# Substitutions in an antibody Fv modelled against a PRC-barrel protein

The starting design was an antibody Fv modelled against a PRC-barrel domain-containing protein from Nostocales. All structures and binding outcomes were computed, not measured.

Target: MFSIGDYVLNQKTGHLGKVVGYGNSLANNVDITTLRVIVTETANSQKQVFIVEDEVSRWVRWSVV

Starting design: VH: EVQLQESGTELVKPGASVKISCKASGYLSEDDVIHWVKQRPEQGLEWIGYIIPFNGETKYNEKFKVKATLTADQSSSTAYMQLNSLTSEDSAVYFCKRANFLEVSADYWGQGTTLTVSS VL: DIELTQSPSSLSASLGGKVTITCKASQDISKYLGWYQHKPGKGPRLLIHYSYFLLPGIPSRFRGSGSGRDYSFSISNLEGGDIATYYCLQTHSGNTFGGGTKLEIK

Predicted complex (target, then binder):
């Protein structure tokens, strides 16, 4: 559903970022498709860049505000 | 520090046009959006439209499609709104607002441009 | 076009009290709704986005909730600095501001 470079918001955690890929995870013995999102946050005047990976269903397209 | 600087107050005659500017401090990336909002004292806030200065993409409130034209000069980090065929209904404070798709806290508003249309 | 009906248009409350403002959309807006605080002489300040996420630095006494067409915003433990006009904003399709709620504290 999402493409590389799409802006997305995690509905549970509030993370905002760009899609960099898909992955898989095992949850309750079910293989679940995940979305890999690159997130940049500023803390204590330092930028931190990291991957947040979570179920595809937890992400929504974020192109408004 | 001033994040958005709007052009100053305008007094104009009916039928004229005006072009309001909004200069951002710093670089406007592909993730930045400039919105325009109209405020009249008894009528609250009305969204006019937006422009993405990086690529020129615009979207308008249907109510303002004929009235307003949004443009930008990416090299100077400046957005513009032209209002045409002015009437007394266009007298208002006009805000520009900078938003960013990746950083929701980067929600900055200009101080507003007061437009008075008077004969 | 999406309409937002914001209620009430004004209200008065006591210091330390709690108020609730509602915003009803003419169609499902899938939580693409924010809440703004607007004080005279200043630009509006975004408090909440996506129905319930507080912006950094906004105290937890501000809360948002809702989904579909029906959204709610509350302020607990009211302070004098909360005197303002509050607006909901939908961003699902274009933008639409609610009519605003003028809050006074007695």

Binder residues are prefixed H: (heavy) or L: (light) and numbered sequentially along each chain; target residues have no prefix. In the starting model, H:E30 and H:D31 formed salt bridges with K18, while CDR-H3 lay across Y7 and the L16 to K18 strand. CDR-L2 covered L9 and Q11 to G14, and both chains met the target's C-terminal tail. Each variant was compared with the template, the best design so far, and replaced it only if predicted to be better.

## 1. Positions H:97 and L:31

K to I at position H:97, with K to S at position L:31, was predicted to be harmful to binding. The lysines, in CDR-H3 and CDR-L1, had only grazed V65 and Q11, respectively, and neither replacement made steady contact. H:E103 gained a salt bridge with K47, but H:F101 lost its backbone hydrogen bond to W62, suggesting an indirect effect on the fit.

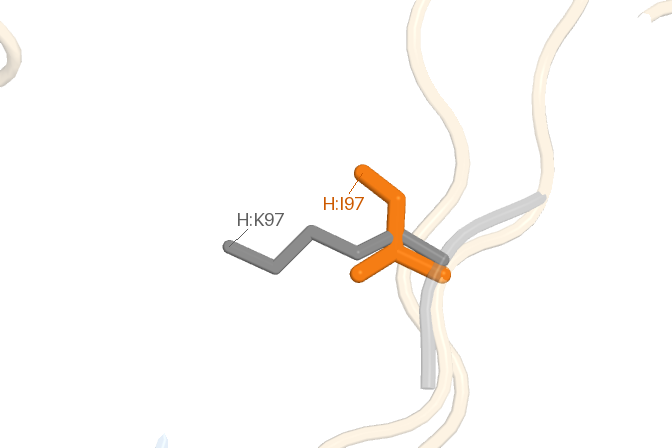
K to I at H:97, with the old binder overlaid on the new pose (old side chain gray, new orange; target residues, blue in close-ups, are too distant to appear). Dashes in these pictures mark polar contacts in a single prediction; some don't hold up in repeat predictions, and the text doesn't count them.

## 2. Positions H:35 and H:100

H to L at position H:35 and N to M at position H:100 left predicted binding essentially unaltered. The CDR-H1 histidine had hydrogen-bonded to the V65 backbone, which leucine cannot do, and H:100 lost a marginal contact with V65. L:Y36 gained a hydrogen bond to that backbone, possibly compensating.

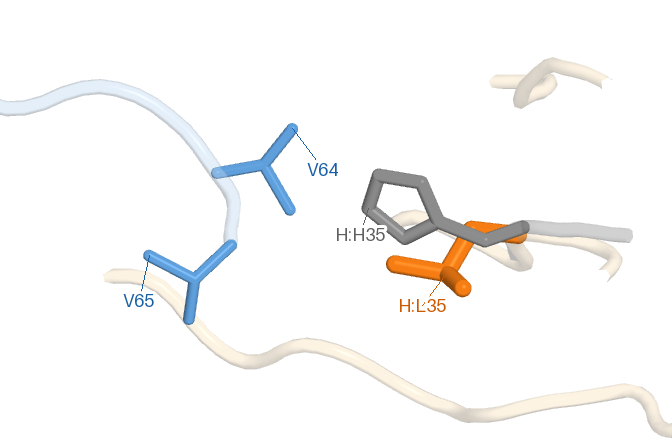
H to L at H:35 near V64 and V65, with the old binder overlaid on the new pose.

## 3. Positions H:100 and H:102

Incorporating N to Q at position H:100 and L to Y at position H:102 was predicted to reduce affinity sharply. Glutamine, like asparagine, only brushed V65. Tyrosine kept leucine's contacts with Y7 and G17 but exchanged K18 for T40. Its ring may have been too bulky for this part of CDR-H3, although neither substitution was tested alone.

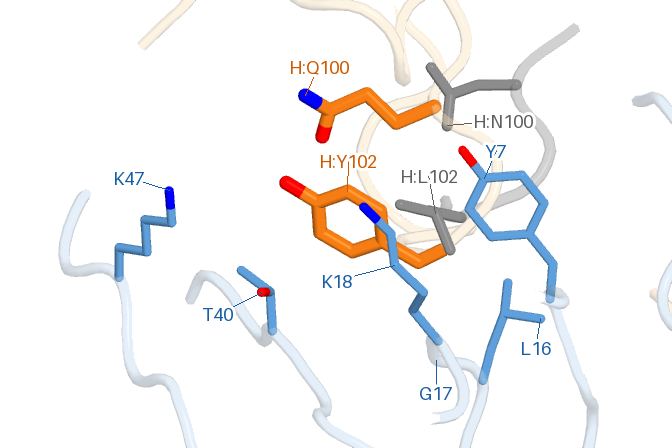
N to Q at H:100 and L to Y at H:102, with Y7, L16 to K18, T40 and K47.

## 4. Positions H:104 and L:53

The variant carrying V to N at position H:104 and F to R at position L:53 was predicted to bind far less strongly than the template. Valine had rested against L16, and the CDR-L2 phenylalanine had covered L9 and Q11 to G14. The variant could not be placed reliably, so the loss of hydrophobic surface was only a plausible cause.

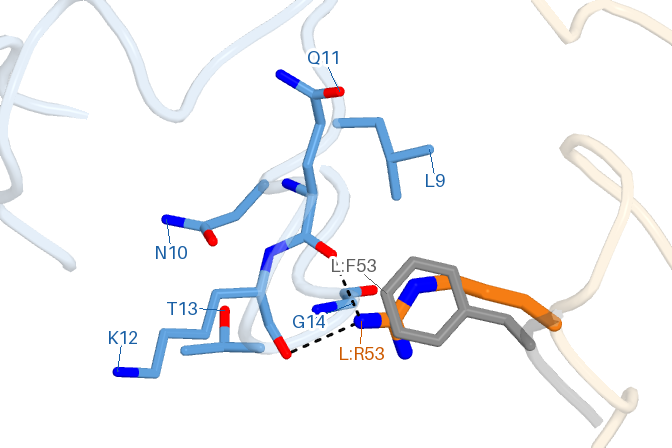
F to R at L:53, with target residues L9 to G14.

## 5. Positions H:102 and L:31

Following L to W at position H:102 and K to T at position L:31, the binder was expected to bind less tightly. Tryptophan extended leucine's contacts to I38, V39 and T40, while threonine made no steady contact. However, H:E30 lost its salt bridge with K18 and L:Y50 lost Q11, suggesting that the large ring gained surface by displacing other interactions.

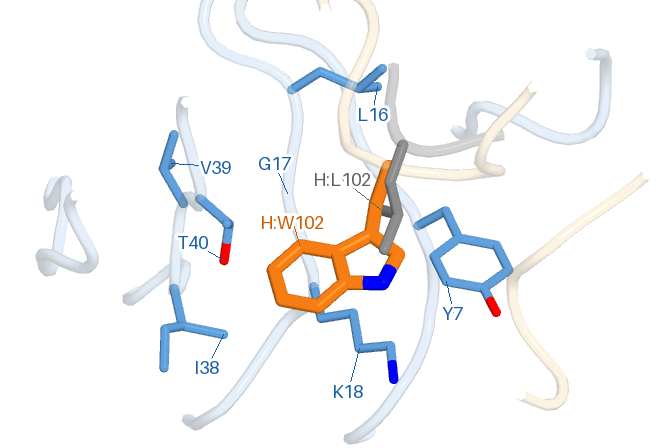
L to W at H:102, with Y7, L16 to K18 and I38 to T40.

## 6. Positions H:101 and H:102

With F to L at position H:101 and L to P at position H:102, the modelled complex was less tightly bound than the template. Leucine retained Y7 and reached V64, but lost S63 and the backbone hydrogen bond to W62. Proline no longer touched K18 and, being rigid and lacking an amide hydrogen, may have constrained the loop unfavorably.

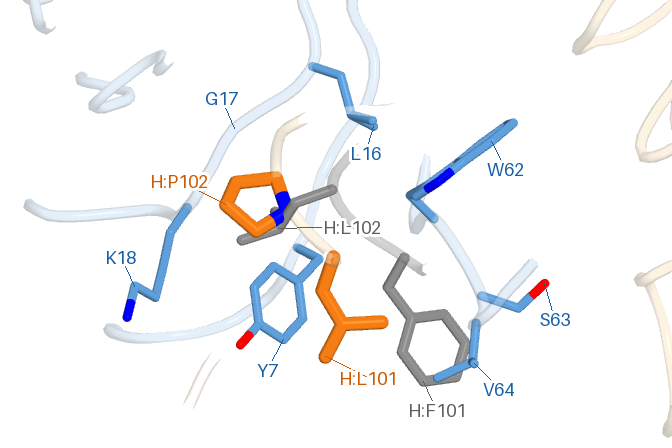
F to L at H:101 and L to P at H:102, with Y7, L16 to K18 and W62 to V64.

## 7. Positions H:34 and H:101

I to T at position H:34, with F to R at position H:101, was inconsequential for predicted binding. Neither residue at H:34 made steady target contact. Arginine gave up W62 and S63 but lay against Y7 and hydrogen-bonded to it, apparently an even exchange.

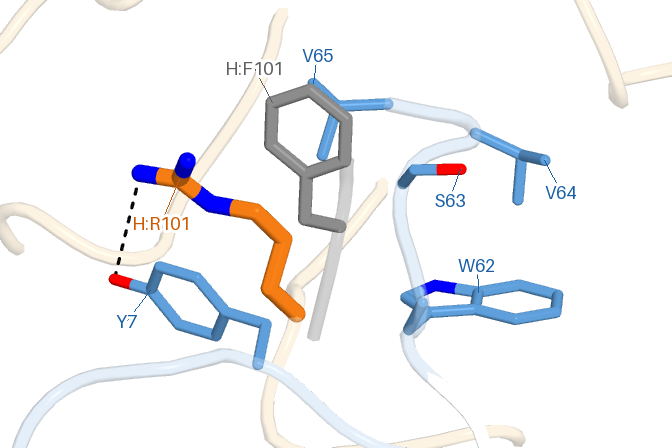
F to R at H:101, with Y7 and W62 to V65.

## 8. Position H:102

L to T at position H:102 produced tighter predicted binding. Threonine lost K18 but kept Y7 and G17, and it hydrogen-bonded to T40 both backbone to backbone and through a side chain. The neighboring H:E103 also engaged T40 to T42. Closer pairing with this strand probably outweighed the contacts lost at W62 and V64. This variant became the template.

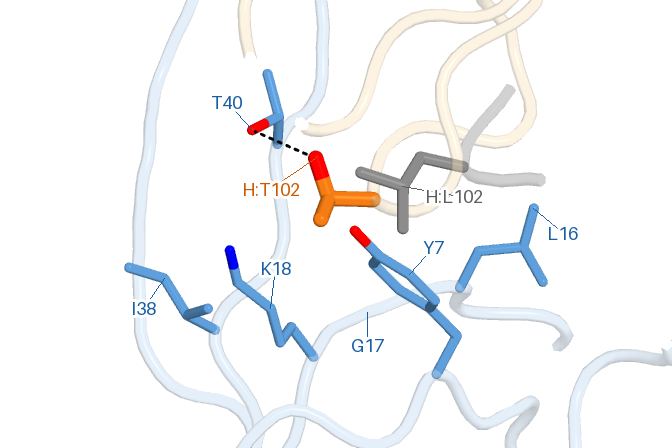
L to T at H:102, with Y7, L16 to K18, I38 and T40.

## 9. Positions H:102 and L:50

Incorporating T to D at position H:102 and Y to N at position L:50 was predicted to reduce affinity greatly. Threonine had paired with T40, and the CDR-L2 tyrosine had covered L9, Q11 and V60. No dependable pose emerged. Burying a charge beside Y7 or removing the aromatic cover could each have been responsible.

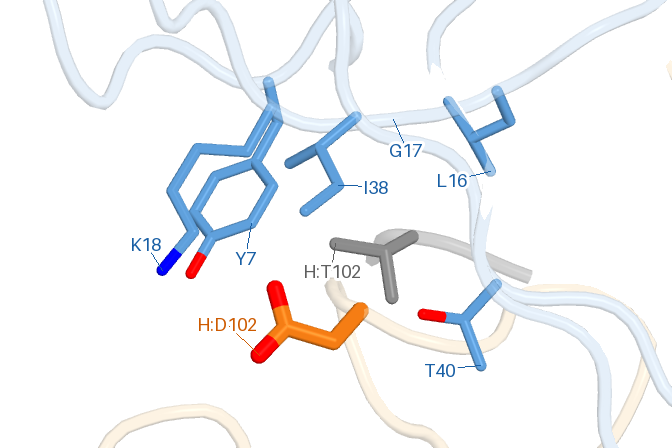
T to D at H:102, with Y7, L16 to K18, I38 and T40.

## 10. Position H:104

The variant with V to F at position H:104 appeared, in the prediction, to bind far less strongly than the template. Phenylalanine still touched L16, as valine had, but H:T102 lost a hydrogen bond to T40. The ring may have pushed CDR-H3 out of position, although the contacts alone did not explain so large a decline.

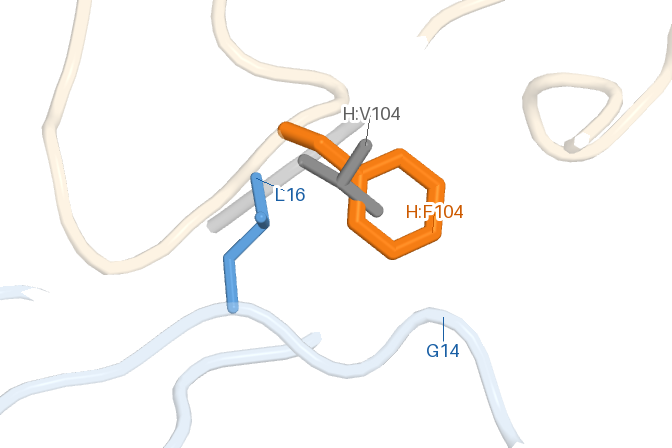
V to F at H:104, with G14 and L16.

## 11. Positions H:50 and L:32

Following Y to L at position H:50 and Y to F at position L:32, the binder was expected to bind more tightly. In CDR-H2, leucine only skimmed V64 and V65, where tyrosine had pressed against V65. In CDR-L1, phenylalanine kept W62 but lost the hydrogen bond to the R61 backbone. H:E57 and H:K59 now met V65, and H:F101 met W62, suggesting that the tail had settled better. Both substitutions entered the template, their separate contributions unknown.

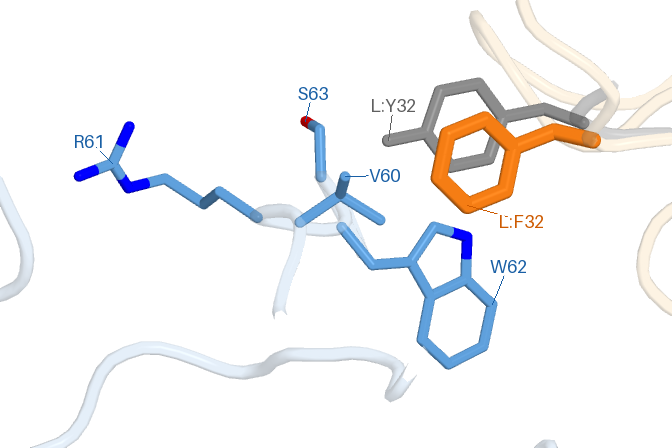
Y to F at L:32, with V60 to S63.

## 12. Position H:103

With E to Q at position H:103, the modelled complex was less tightly bound than the template. Glutamine preserved the T40 contact and a hydrogen bond to T42, but lost E41 and the bond to the T42 backbone. The charged carboxylate was probably the better hydrogen-bond acceptor here.

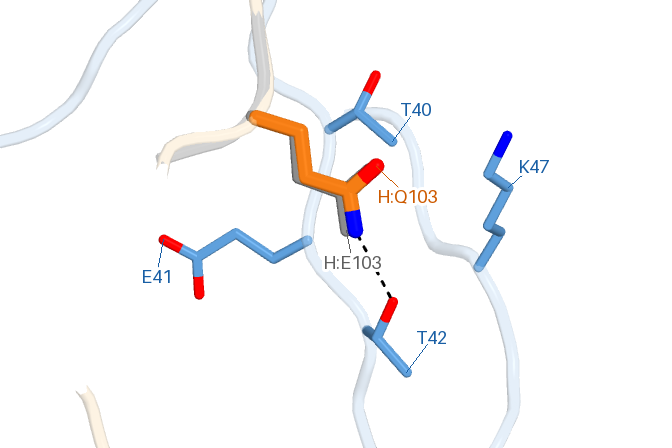
E to Q at H:103, with T40 to T42 and K47.

## 13. Positions H:101 and L:53

F to M at position H:101, with F to I at position L:53, was predicted to benefit binding. Methionine kept the contacts with Y7, W62 and V64, while isoleucine retained T13 and G14 but released Q11 and K12. H:L50 now lay against V64. Flexible methionine may have fitted more closely, but the contacts gave no clear explanation. Both substitutions were carried forward.

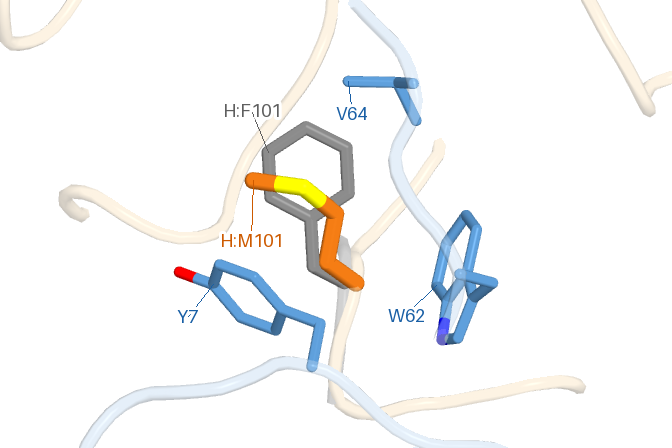
F to M at H:101, with Y7, W62 and V64.

## 14. Positions H:57 and L:53

E to K at position H:57 and I to L at position L:53 produced about the same predicted binding. Lysine touched V65 as glutamate had, suggesting that charge mattered little there. Leucine kept G14 and exchanged T13 for Q11, while L:H49 gained L9.

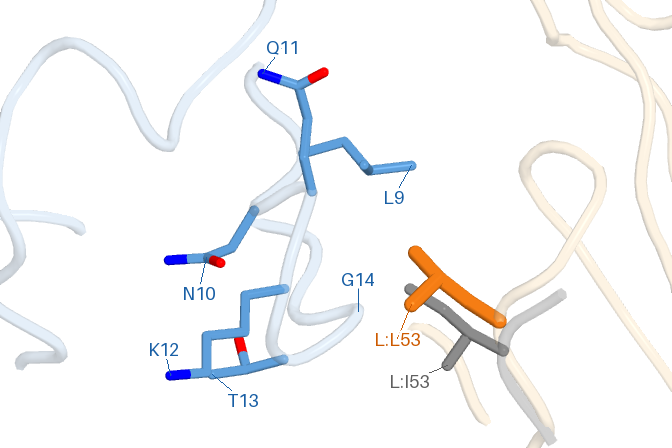
I to L at L:53, with L9 to G14.

## 15. Position H:102

Incorporating T to L at position H:102 was not predicted to alter affinity appreciably. Leucine lost the side-chain hydrogen bond to T40 but kept the backbone pairing and touched K18, while H:E103 gained a hydrogen bond to T40. Threonine's earlier advantage therefore seemed to depend on context, with the backbone pairing mattering more than the hydroxyl.

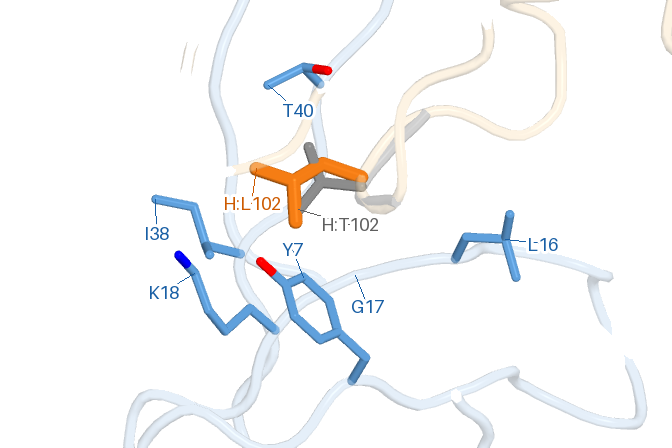
T to L at H:102, with Y7, L16 to K18, I38 and T40.

## The final design and the target's preferences

The best design was variant 13, which carried H:L50, H:M101, H:T102, L:F32 and L:I53. Its interface was modelled with confidence, and its predicted binding was far better than that of the starting design.

Final design: VH: EVQLQESGTELVKPGASVKISCKASGYLSEDDVIHWVKQRPEQGLEWIGLIIPFNGETKYNEKFKVKATLTADQSSSTAYMQLNSLTSEDSAVYFCKRANMTEVSADYWGQGTTLTVSS VL: DIELTQSPSSLSASLGGKVTITCKASQDISKFLGWYQHKPGKGPRLLIHYSYILLPGIPSRFRGSGSGRDYSFSISNLEGGDIATYYCLQTHSGNTFGGGTKLEIK

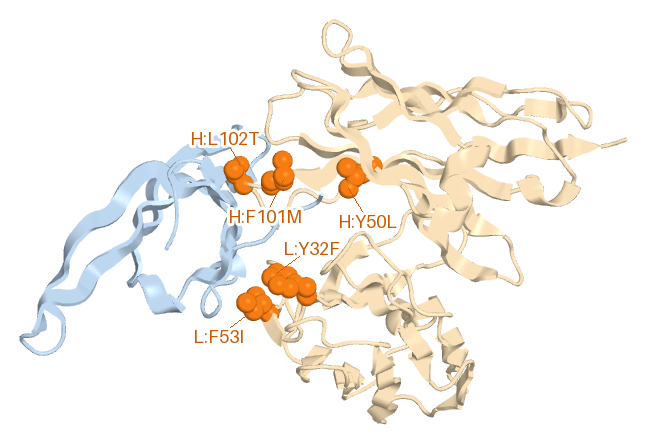
The final complex, with the target pale blue, the binder pale orange and side chains differing from the start as orange spheres.

The predictions favored a CDR-H3 paired with the T40 strand: threonine or leucine at H:102, glutamate at H:103 to bond with T42, and compact valine at H:104 against L16. They favored methionine at H:101 and phenylalanine at L:32 around W62, with leucine at H:50 beside V64, although these arose in paired substitutions. Isoleucine or leucine suited L:53 over G14. The final interface also retained acidic H:E30 and H:D31 against K18, and aromatic L:Y50 over L9, Q11 and V60.

The clearest changes to avoid were phenylalanine at H:104 and glutamine at H:103, each predicted to weaken binding on its own. Aromatic residues, proline or aspartate at H:102, asparagine at H:104 or L:50, arginine at L:53 and replacement of the lysines at H:97 and L:31 were disfavored only in combinations, and so with less certainty.